# Nanobody variants against fructose-6-phosphate aldolase

The target is fructose-6-phosphate aldolase from Bacteroidota, possibly a single domain of it: MYILKVKGKAKIPDYIQIRDDNFVLVAYFRADRPLKNIEKFGFEGKEEALEALIKELPFGKPQKLEL

The starting nanobody, numbered sequentially along the chain like the target: EVQLVESGGGLVQAGGSLRLFCAASGFTFSNYDVAWLRQAPGKRREWVAYIDYDGNPAYADSVRDRFTISRDNAKNTVSLQMNSLKPEDTAIYFCAAVERVIVDETGFGSDLEHWGQGTQVTVSS

Computed backbone of the complex, before any changes:
């Protein structure tokens, strides 16, 4: 899977995109809010690691998601 | 209605250049981020370049310094300039557009994304 942090502007906050191995968008959520409903992607018990990763992500560059 | 159409693909010698275009109809690119992706024979689709609605680009490491993504909102197009082409750049190239909207919770944005049908790029050795 891939993770992408997209920079917000004006009224639109920063967002996170989760994409599958074919680059299809599967999740879309705000980067500045606590994670919710991520267990369906296999991240149960890894919420803190994912939140820390999101803070370190560069904007606009998809990266392999390997948690 | 809402459509993305890629163009500009073709056959080119290694070391050559091509410029791909992604044209939108039925909507305007102004509130969309746009990506170029490619799929080589027998491989999974991979991202190539990304440009946000503000025009800030990003590139996969394999194409950085060779490819340039740009947008022209007045013409409702996004383009990919591909220089110093290599045989391994041979693929079907797709554009995809993602609408920027505000969501309150983690969403499955199934309707946020539009894809083109692809254009073939072939680089001969």
């Amino acid at each position: 899977m891939y993770i992408l942090k997209v920079k917000g502007k004006a009224k639109i906050p920063d967002y996170i995109q989760i994409r599958d191995d074919n680059f299809v968008l599967v999740a879309y959520f705000r980067a500045d809010r606590p994670l919710k409903n991520i267990e369906k992607f296999g991240f149960e018990g890894k919420e803190e690691a994912l939140e820390a990763l999101i803070k370190e992500l560069p904007f606009g560059k998809p990266q392999k998601l390997e948690l | 209605e809402v459509q993305l159409v890629e163009s500009g693909g073709g056959l080119v010698q290694a070391g050559g250049s091509l410029r791909l275009f992604c044209a939108a109809s039925g909507f305007t690119f102004s509130n969309y981020d746009v990506a170029w992706l490619r799929q080589a024979p027998g491989k999974r689709r991979e991202w190539v370049a990304y440009i946000d609605y503000d025009g800030n680009p990003a590139y996969a490491d394999s194409v950085r310094d060779r490819f340039t993504i740009s947008r022209d909102n007045a013409k409702n197009t996004v383009s990919l300039q591909m220089n110093s082409l290599k045989p391994e750049d041979t693929a079907i190239y797709f554009c995809a557009a993602v609408e920027r909207v505000i969501v309150d919770e983690t969403g499955f944005g199934s309707d946020l994304e539009h894809w083109g049908q692809g254009t073939q790029v072939t680089v001969s050795s």

None of these binders has been made or tested, so every structure and binding effect described here is a prediction.

1. The first candidate changes isoleucine 102 to phenylalanine in the binder's CDR3 loop, and the modelled interface is about as good as before. Isoleucine rests against target Ile12, whereas the ring lies against target Lys11, and binder Thr106 loses contact with target Phe29. The larger side chain seems only to trade packing partners. The starting design remains the current lead.

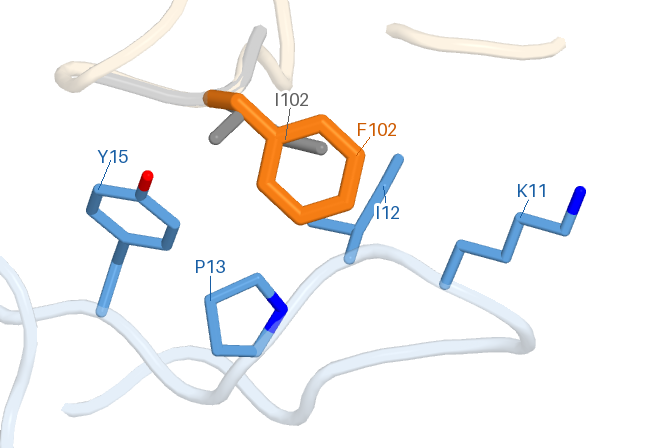
Isoleucine 102 to phenylalanine, with the old side chain in gray, the new one in orange, and target Lys11, Ile12, Pro13 and Tyr15 in blue. The close-ups each come from a single predicted structure, whose polar contacts are dashed; the text counts only contacts that most of the models share.

2. Changing tyrosine 59 to serine in CDR2 is predicted to stabilize the complex. Both residues only graze target Lys61, so the local contacts do not explain the gain, although binder Trp47 now reaches target Tyr2. This candidate becomes the current lead.

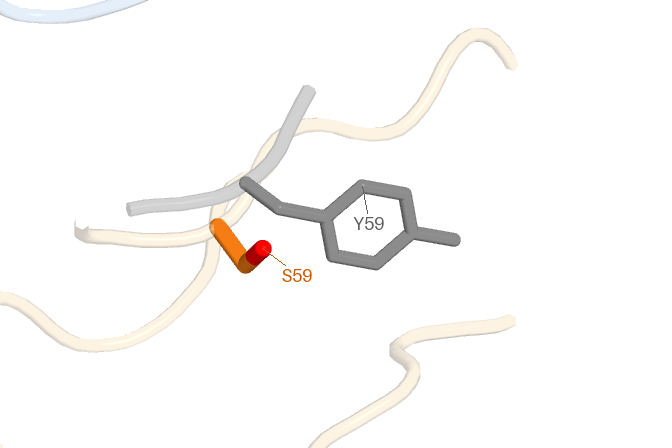
Tyrosine 59 to serine, with no target residue near enough to be drawn.

3. With threonine 106 to phenylalanine in CDR3, predicted stability is essentially unchanged. The threonine has no lasting target contact in the current lead, while the ring settles among target Ala27, Phe29, Leu35, Lys36 and Phe41. That largely hydrophobic patch looks a natural home for it, yet the added contacts bring no clear benefit. Threonine stays.

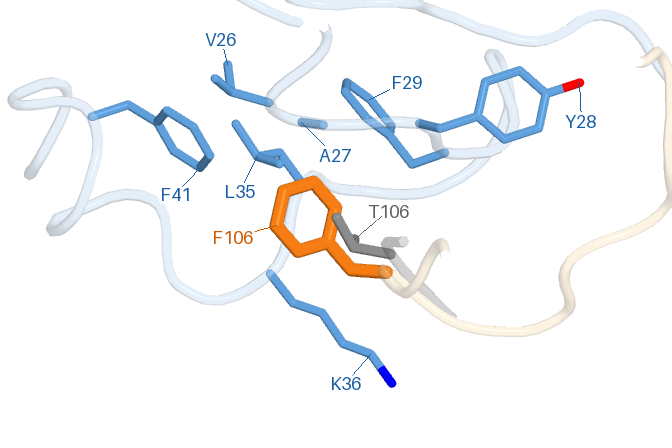
Threonine 106 to phenylalanine, among target residues including Ala27, Phe29, Leu35, Lys36 and Phe41.

4. This candidate changes glycine 107 to leucine in CDR3, and the modelled interface improves greatly. Glycine only brushes target Tyr28 in the current lead; leucine packs against it and forms a backbone-to-backbone hydrogen bond with it. Binder Val101 also gains packing on that tyrosine, and binder Asp104 forms a salt bridge with target Arg30, while some contacts in and near CDR2 drop away. A residue less flexible than glycine may help hold the loop along the target's strand. Leu107 joins Ser59 in the current lead.

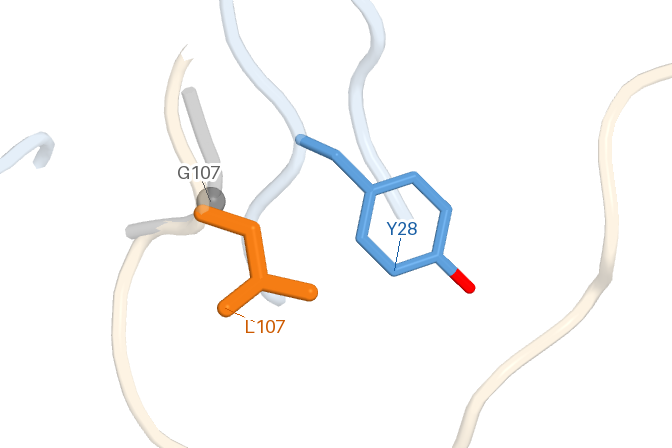
Glycine 107 to leucine, beside target Tyr28.

5. Editing serine 110 to phenylalanine in CDR3 is predicted to destabilize the complex. Serine lightly touches target Val24 and Leu25, but the ring finds no consistent partner. Among other shifts, binder Phe108 loses target Asn37. A bulky hydrophobic group with nothing to bury itself against may disturb the loop, and the edit is dropped.

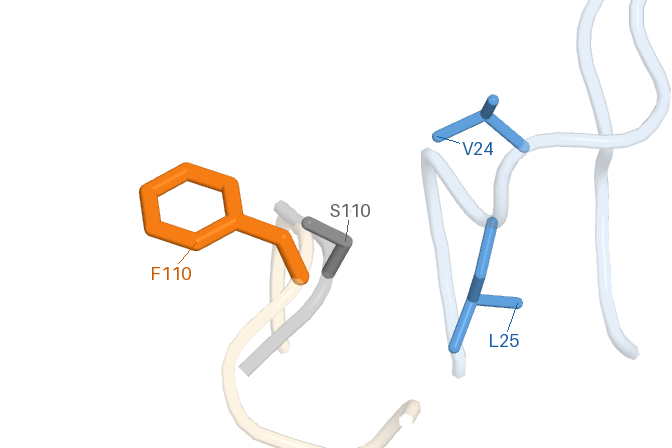
Serine 110 to phenylalanine, near target Val24 and Leu25.

6. On changing glutamate 113 to isoleucine in CDR3, the modelled interface deteriorates sharply. Glutamate forms a salt bridge with target Arg19, and it both packs against target Leu25 and hydrogen-bonds to its backbone. An isoleucine side chain can supply neither polar interaction, which is the likely cause. The candidate cannot be placed reliably on the target, so its contacts are unknown. The current lead stands.

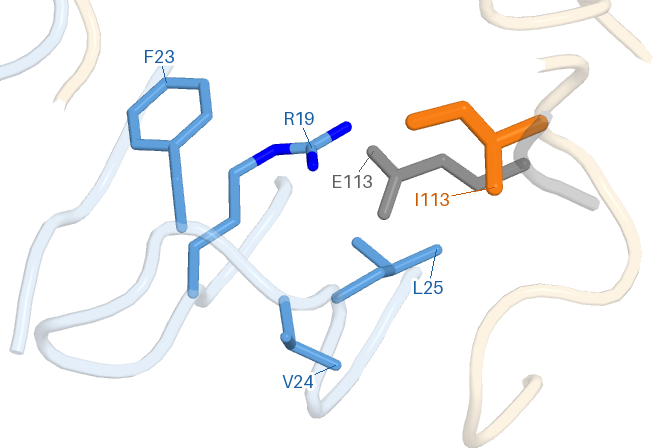
Glutamate 113 to isoleucine, with target Arg19, Phe23, Val24 and Leu25.

7. The edit here is phenylalanine 108 to glycine in CDR3, which is predicted to destabilize the complex. The ring lies against target Ala27, Lys36, Asn37 and Phe41, whereas glycine merely skims target Val26. Neighbouring binder Gly109 also loses its backbone hydrogen bond to that valine. New hydrogen bonds from CDR2 apparently cannot make up for the lost packing and backbone pairing, so Phe108 is kept.

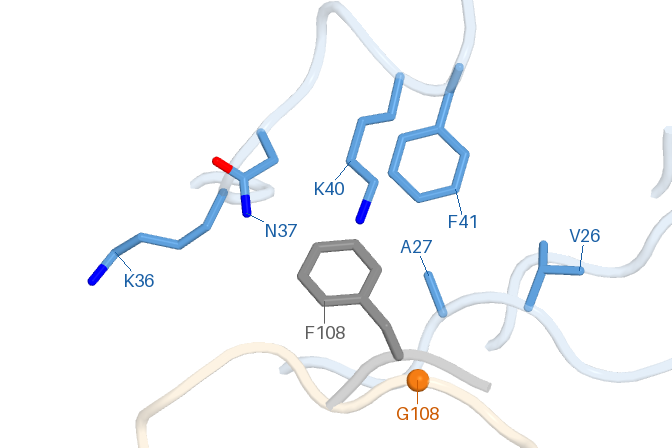
Phenylalanine 108 to glycine, with target Val26, Ala27, Lys36, Asn37, Lys40 and Phe41.

8. This candidate combines threonine 106 to glutamate with glutamate 113 to alanine, both in CDR3, and the modelled interface deteriorates severely. In the current lead, Thr106 rests on target Phe29 and hydrogen-bonds to the backbone of target Lys36, while Glu113 engages target Arg19 and Leu25. No trustworthy bound arrangement emerges, and this candidate alone cannot show which edit is responsible. Neither is carried forward.

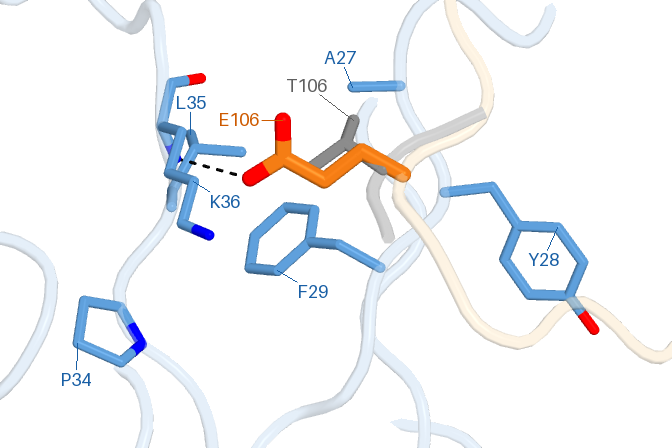
Threonine 106 to glutamate, with target Ala27, Tyr28, Phe29, Pro34, Leu35 and Lys36.

9. Made by itself, glutamate 113 to alanine is predicted to destabilize the complex greatly. Short and uncharged, alanine gives up the salt bridge to target Arg19 and the contacts with target Leu25, and finds no steady replacement. Gains elsewhere, such as a hydrogen bond from binder Asp33 to target Gln17, do not compensate. This edit could therefore account for the previous result, leaving the effect of glutamate at 106 unresolved. Glu113 stays.

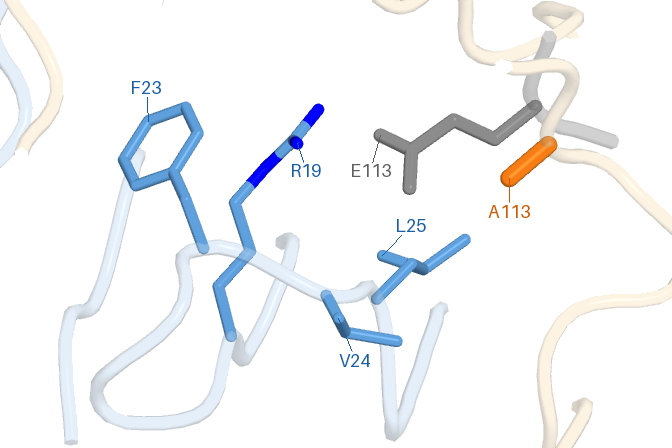
Glutamate 113 to alanine, with target Arg19, Phe23, Val24 and Leu25.

10. CDR2 receives tyrosine 53 to phenylalanine together with serine 59 to tyrosine, and the modelled interface improves. Either ring at 53 packs against target Ile12, and either residue at 59 only grazes target Lys61. Removing a hydroxyl beside a hydrophobic partner may help, but the contacts show no clear cause, and neither edit is tried alone in this background. The current lead now carries Phe53 and Leu107, with the original tyrosine back at 59.

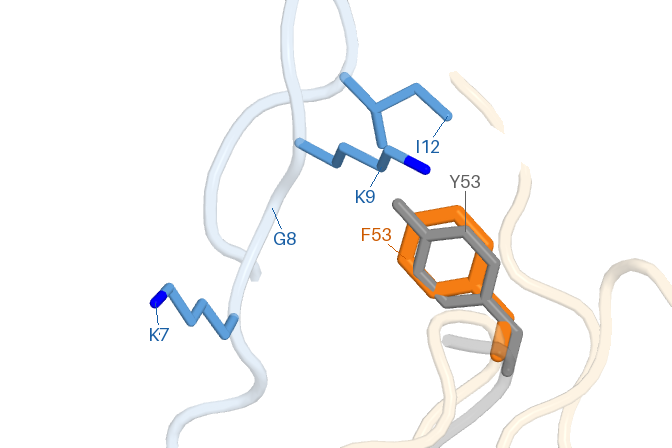
Tyrosine 53 to phenylalanine, near target Lys7, Gly8, Lys9 and Ile12.

11. Changing valine 101 to proline in CDR3 makes the modelled interface deteriorate. Valine packs against target Tyr28 and hydrogen-bonds to it through its own backbone. Proline keeps that packing, but its hydrogen bond goes to target Tyr15, which it also lies against. Meanwhile binder Val103 loses its bond to Tyr15, and binder Arg100 and Ile102 both leave target Ile12. Proline's constrained backbone probably reshapes the loop at its neighbours' expense. Valine is retained.

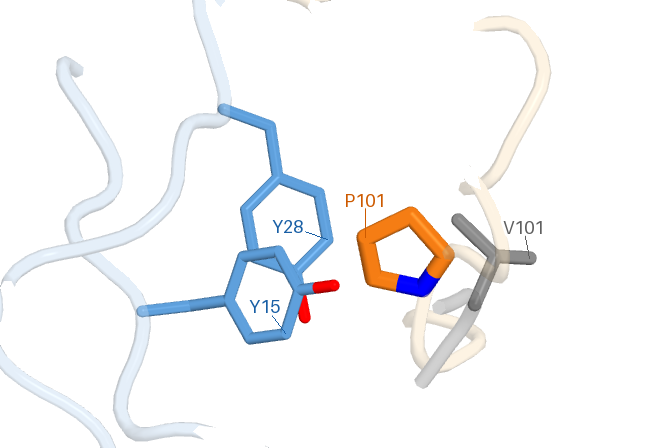
Valine 101 to proline, with target Tyr15 and Tyr28.

12. The CDR3 edit glutamate 99 to phenylalanine leaves predicted stability about where it is. Both side chains make only glancing contact with target Tyr28. Elsewhere, binder Thr106 gains packing on target Lys36 as binder Ser110 loses target Leu25. Tolerance of such different chemistry suggests that position 99 contributes little to the interface. The current lead is unchanged.

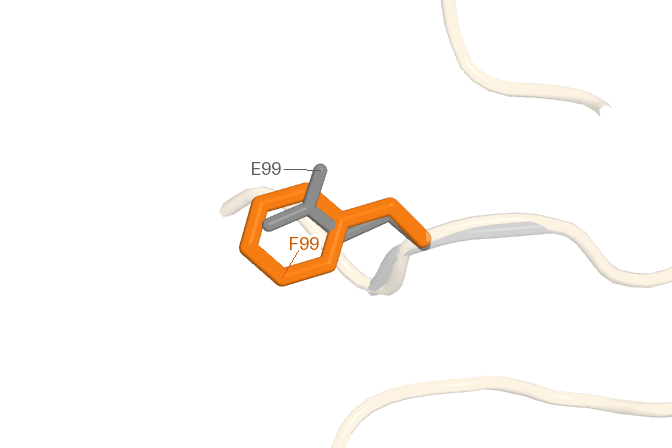
Glutamate 99 to phenylalanine, with no target residue close enough to appear.

13. Taking phenylalanine 53 to threonine in CDR2 is predicted to destabilize the complex. The ring's packing against target Ile12 gives way to a faint contact with target Lys9. Binder Arg100 also loses Ile12, and binder Asp54 stops packing against Lys9. Threonine seems too small to hold this cluster together, so phenylalanine stays.

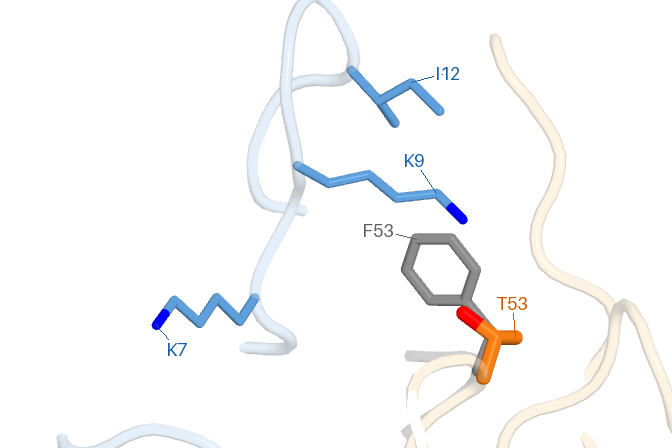
Phenylalanine 53 to threonine, near target Lys7, Lys9 and Ile12.

14. This candidate pairs asparagine 56 to aspartate in CDR2 with leucine 107 to histidine in CDR3, and the modelled interface holds roughly level. Aspartate, like asparagine, hardly reaches target Lys7, despite its complementary charge. Histidine preserves both the packing and the backbone hydrogen bond with target Tyr28. Position 107 may thus accept more than one sizeable side chain, although the edits could be offsetting each other. Neither is adopted.

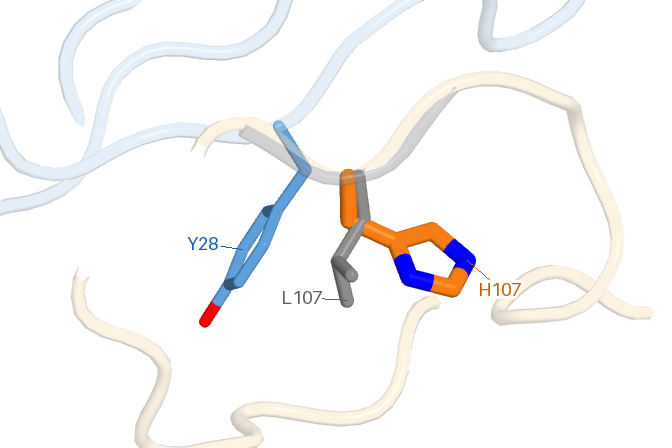
Leucine 107 to histidine, beside target Tyr28.

15. With leucine 112 to aspartate in CDR3, the modelled interface deteriorates. Leucine sits against target Tyr28, whereas aspartate only brushes target Leu25. Binder Val101 also loses its hydrogen bond to the tyrosine, and binder Val103 its packing there. A charged group probably fits poorly among the hydrophobic side chains surrounding that ring. The current lead keeps Leu112.

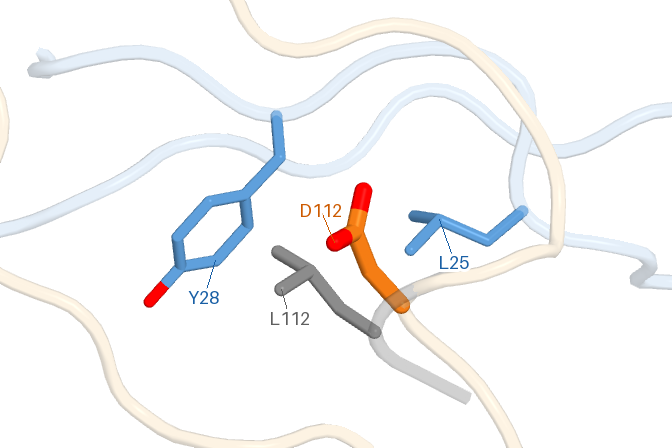
Leucine 112 to aspartate, with target Leu25 and Tyr28.

16. Changing phenylalanine 53 to serine in CDR2 is predicted to destabilize the complex strongly. Where the ring leans on target Ile12, serine holds no stable contact, and binder Arg100 again loses that isoleucine. The penalty exceeds that of threonine, consistent with a need for nonpolar bulk here. The edit is discarded.

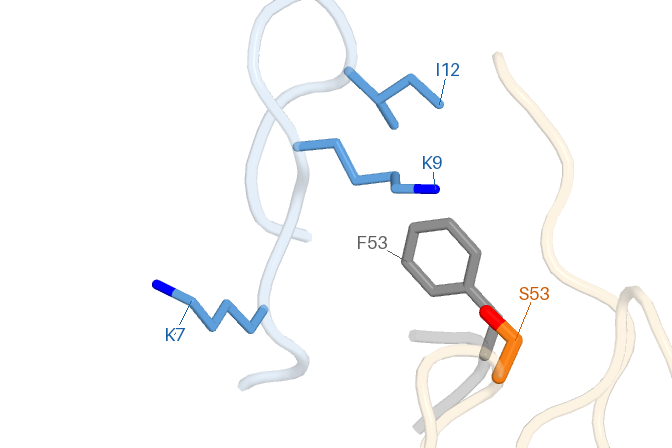
Phenylalanine 53 to serine, near target Lys7, Lys9 and Ile12.

17. When the edit is arginine 100 to glycine in CDR3, the modelled interface deteriorates by a wide margin. Arginine lies against target Val6 and Ile12 and hydrogen-bonds to the backbone of target Lys7. Glycine manages only a slight touch on target Tyr28, and binder Phe53 shifts from target Ile12 to Lys9. Together with the results at 53, this suggests that Arg100 and the ring support each other. Arginine stays.

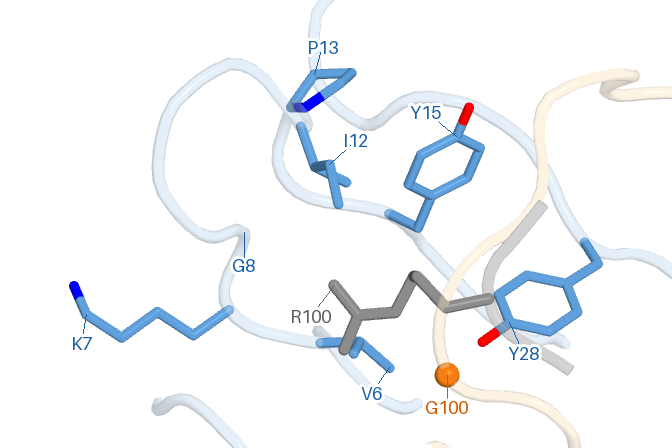
Arginine 100 to glycine, with target residues including Val6, Lys7, Ile12 and Tyr28.

The best design overall is candidate 10, which differs from the start by tyrosine 53 to phenylalanine and glycine 107 to leucine. Its interface is modelled with confidence and is predicted to be far better than the starting one.

Its sequence is: EVQLVESGGGLVQAGGSLRLFCAASGFTFSNYDVAWLRQAPGKRREWVAYIDFDGNPAYADSVRDRFTISRDNAKNTVSLQMNSLKPEDTAIYFCAAVERVIVDETLFGSDLEHWGQGTQVTVSS

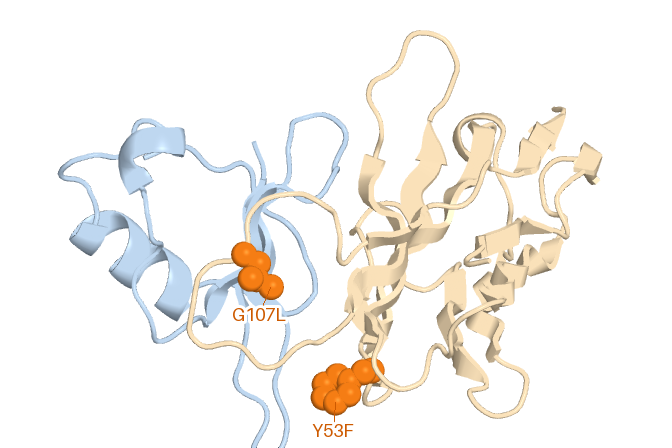
The whole final complex, with the target in pale blue, the binder in pale orange, and the changed side chains, Phe53 and Leu107, as orange spheres.

For this target, the predictions favor a CDR3 that pairs with the strand around target Val26 and Tyr28 through the backbones of binder residues 109 and 107. Binder Val101, Val103, Leu107 and Leu112 surround the tyrosine with hydrophobic side chains. At 107, leucine does far better than glycine, and histidine appears acceptable. At 108, a large hydrophobic ring is favored, reaching target Ala27 and Phe41.

The predictions also favor glutamate at binder position 113, facing target Arg19 and the Leu25 backbone. Around target Ile12, they favor an aromatic ring at binder position 53 and arginine at 100, which offers both length and hydrogen bonding. Binder framework residues Leu37, Trp47 and Trp115 cover target Phe23, though no candidate tests their importance.

The changes to avoid in the binder, as modelled, are removing the carboxylate at 113, shrinking 53, 100 or 108, and placing proline at 101, aspartate at 112 or phenylalanine at 110. Phenylalanine at 99, 102 or 106 brings no predicted gain, even where it adds contacts.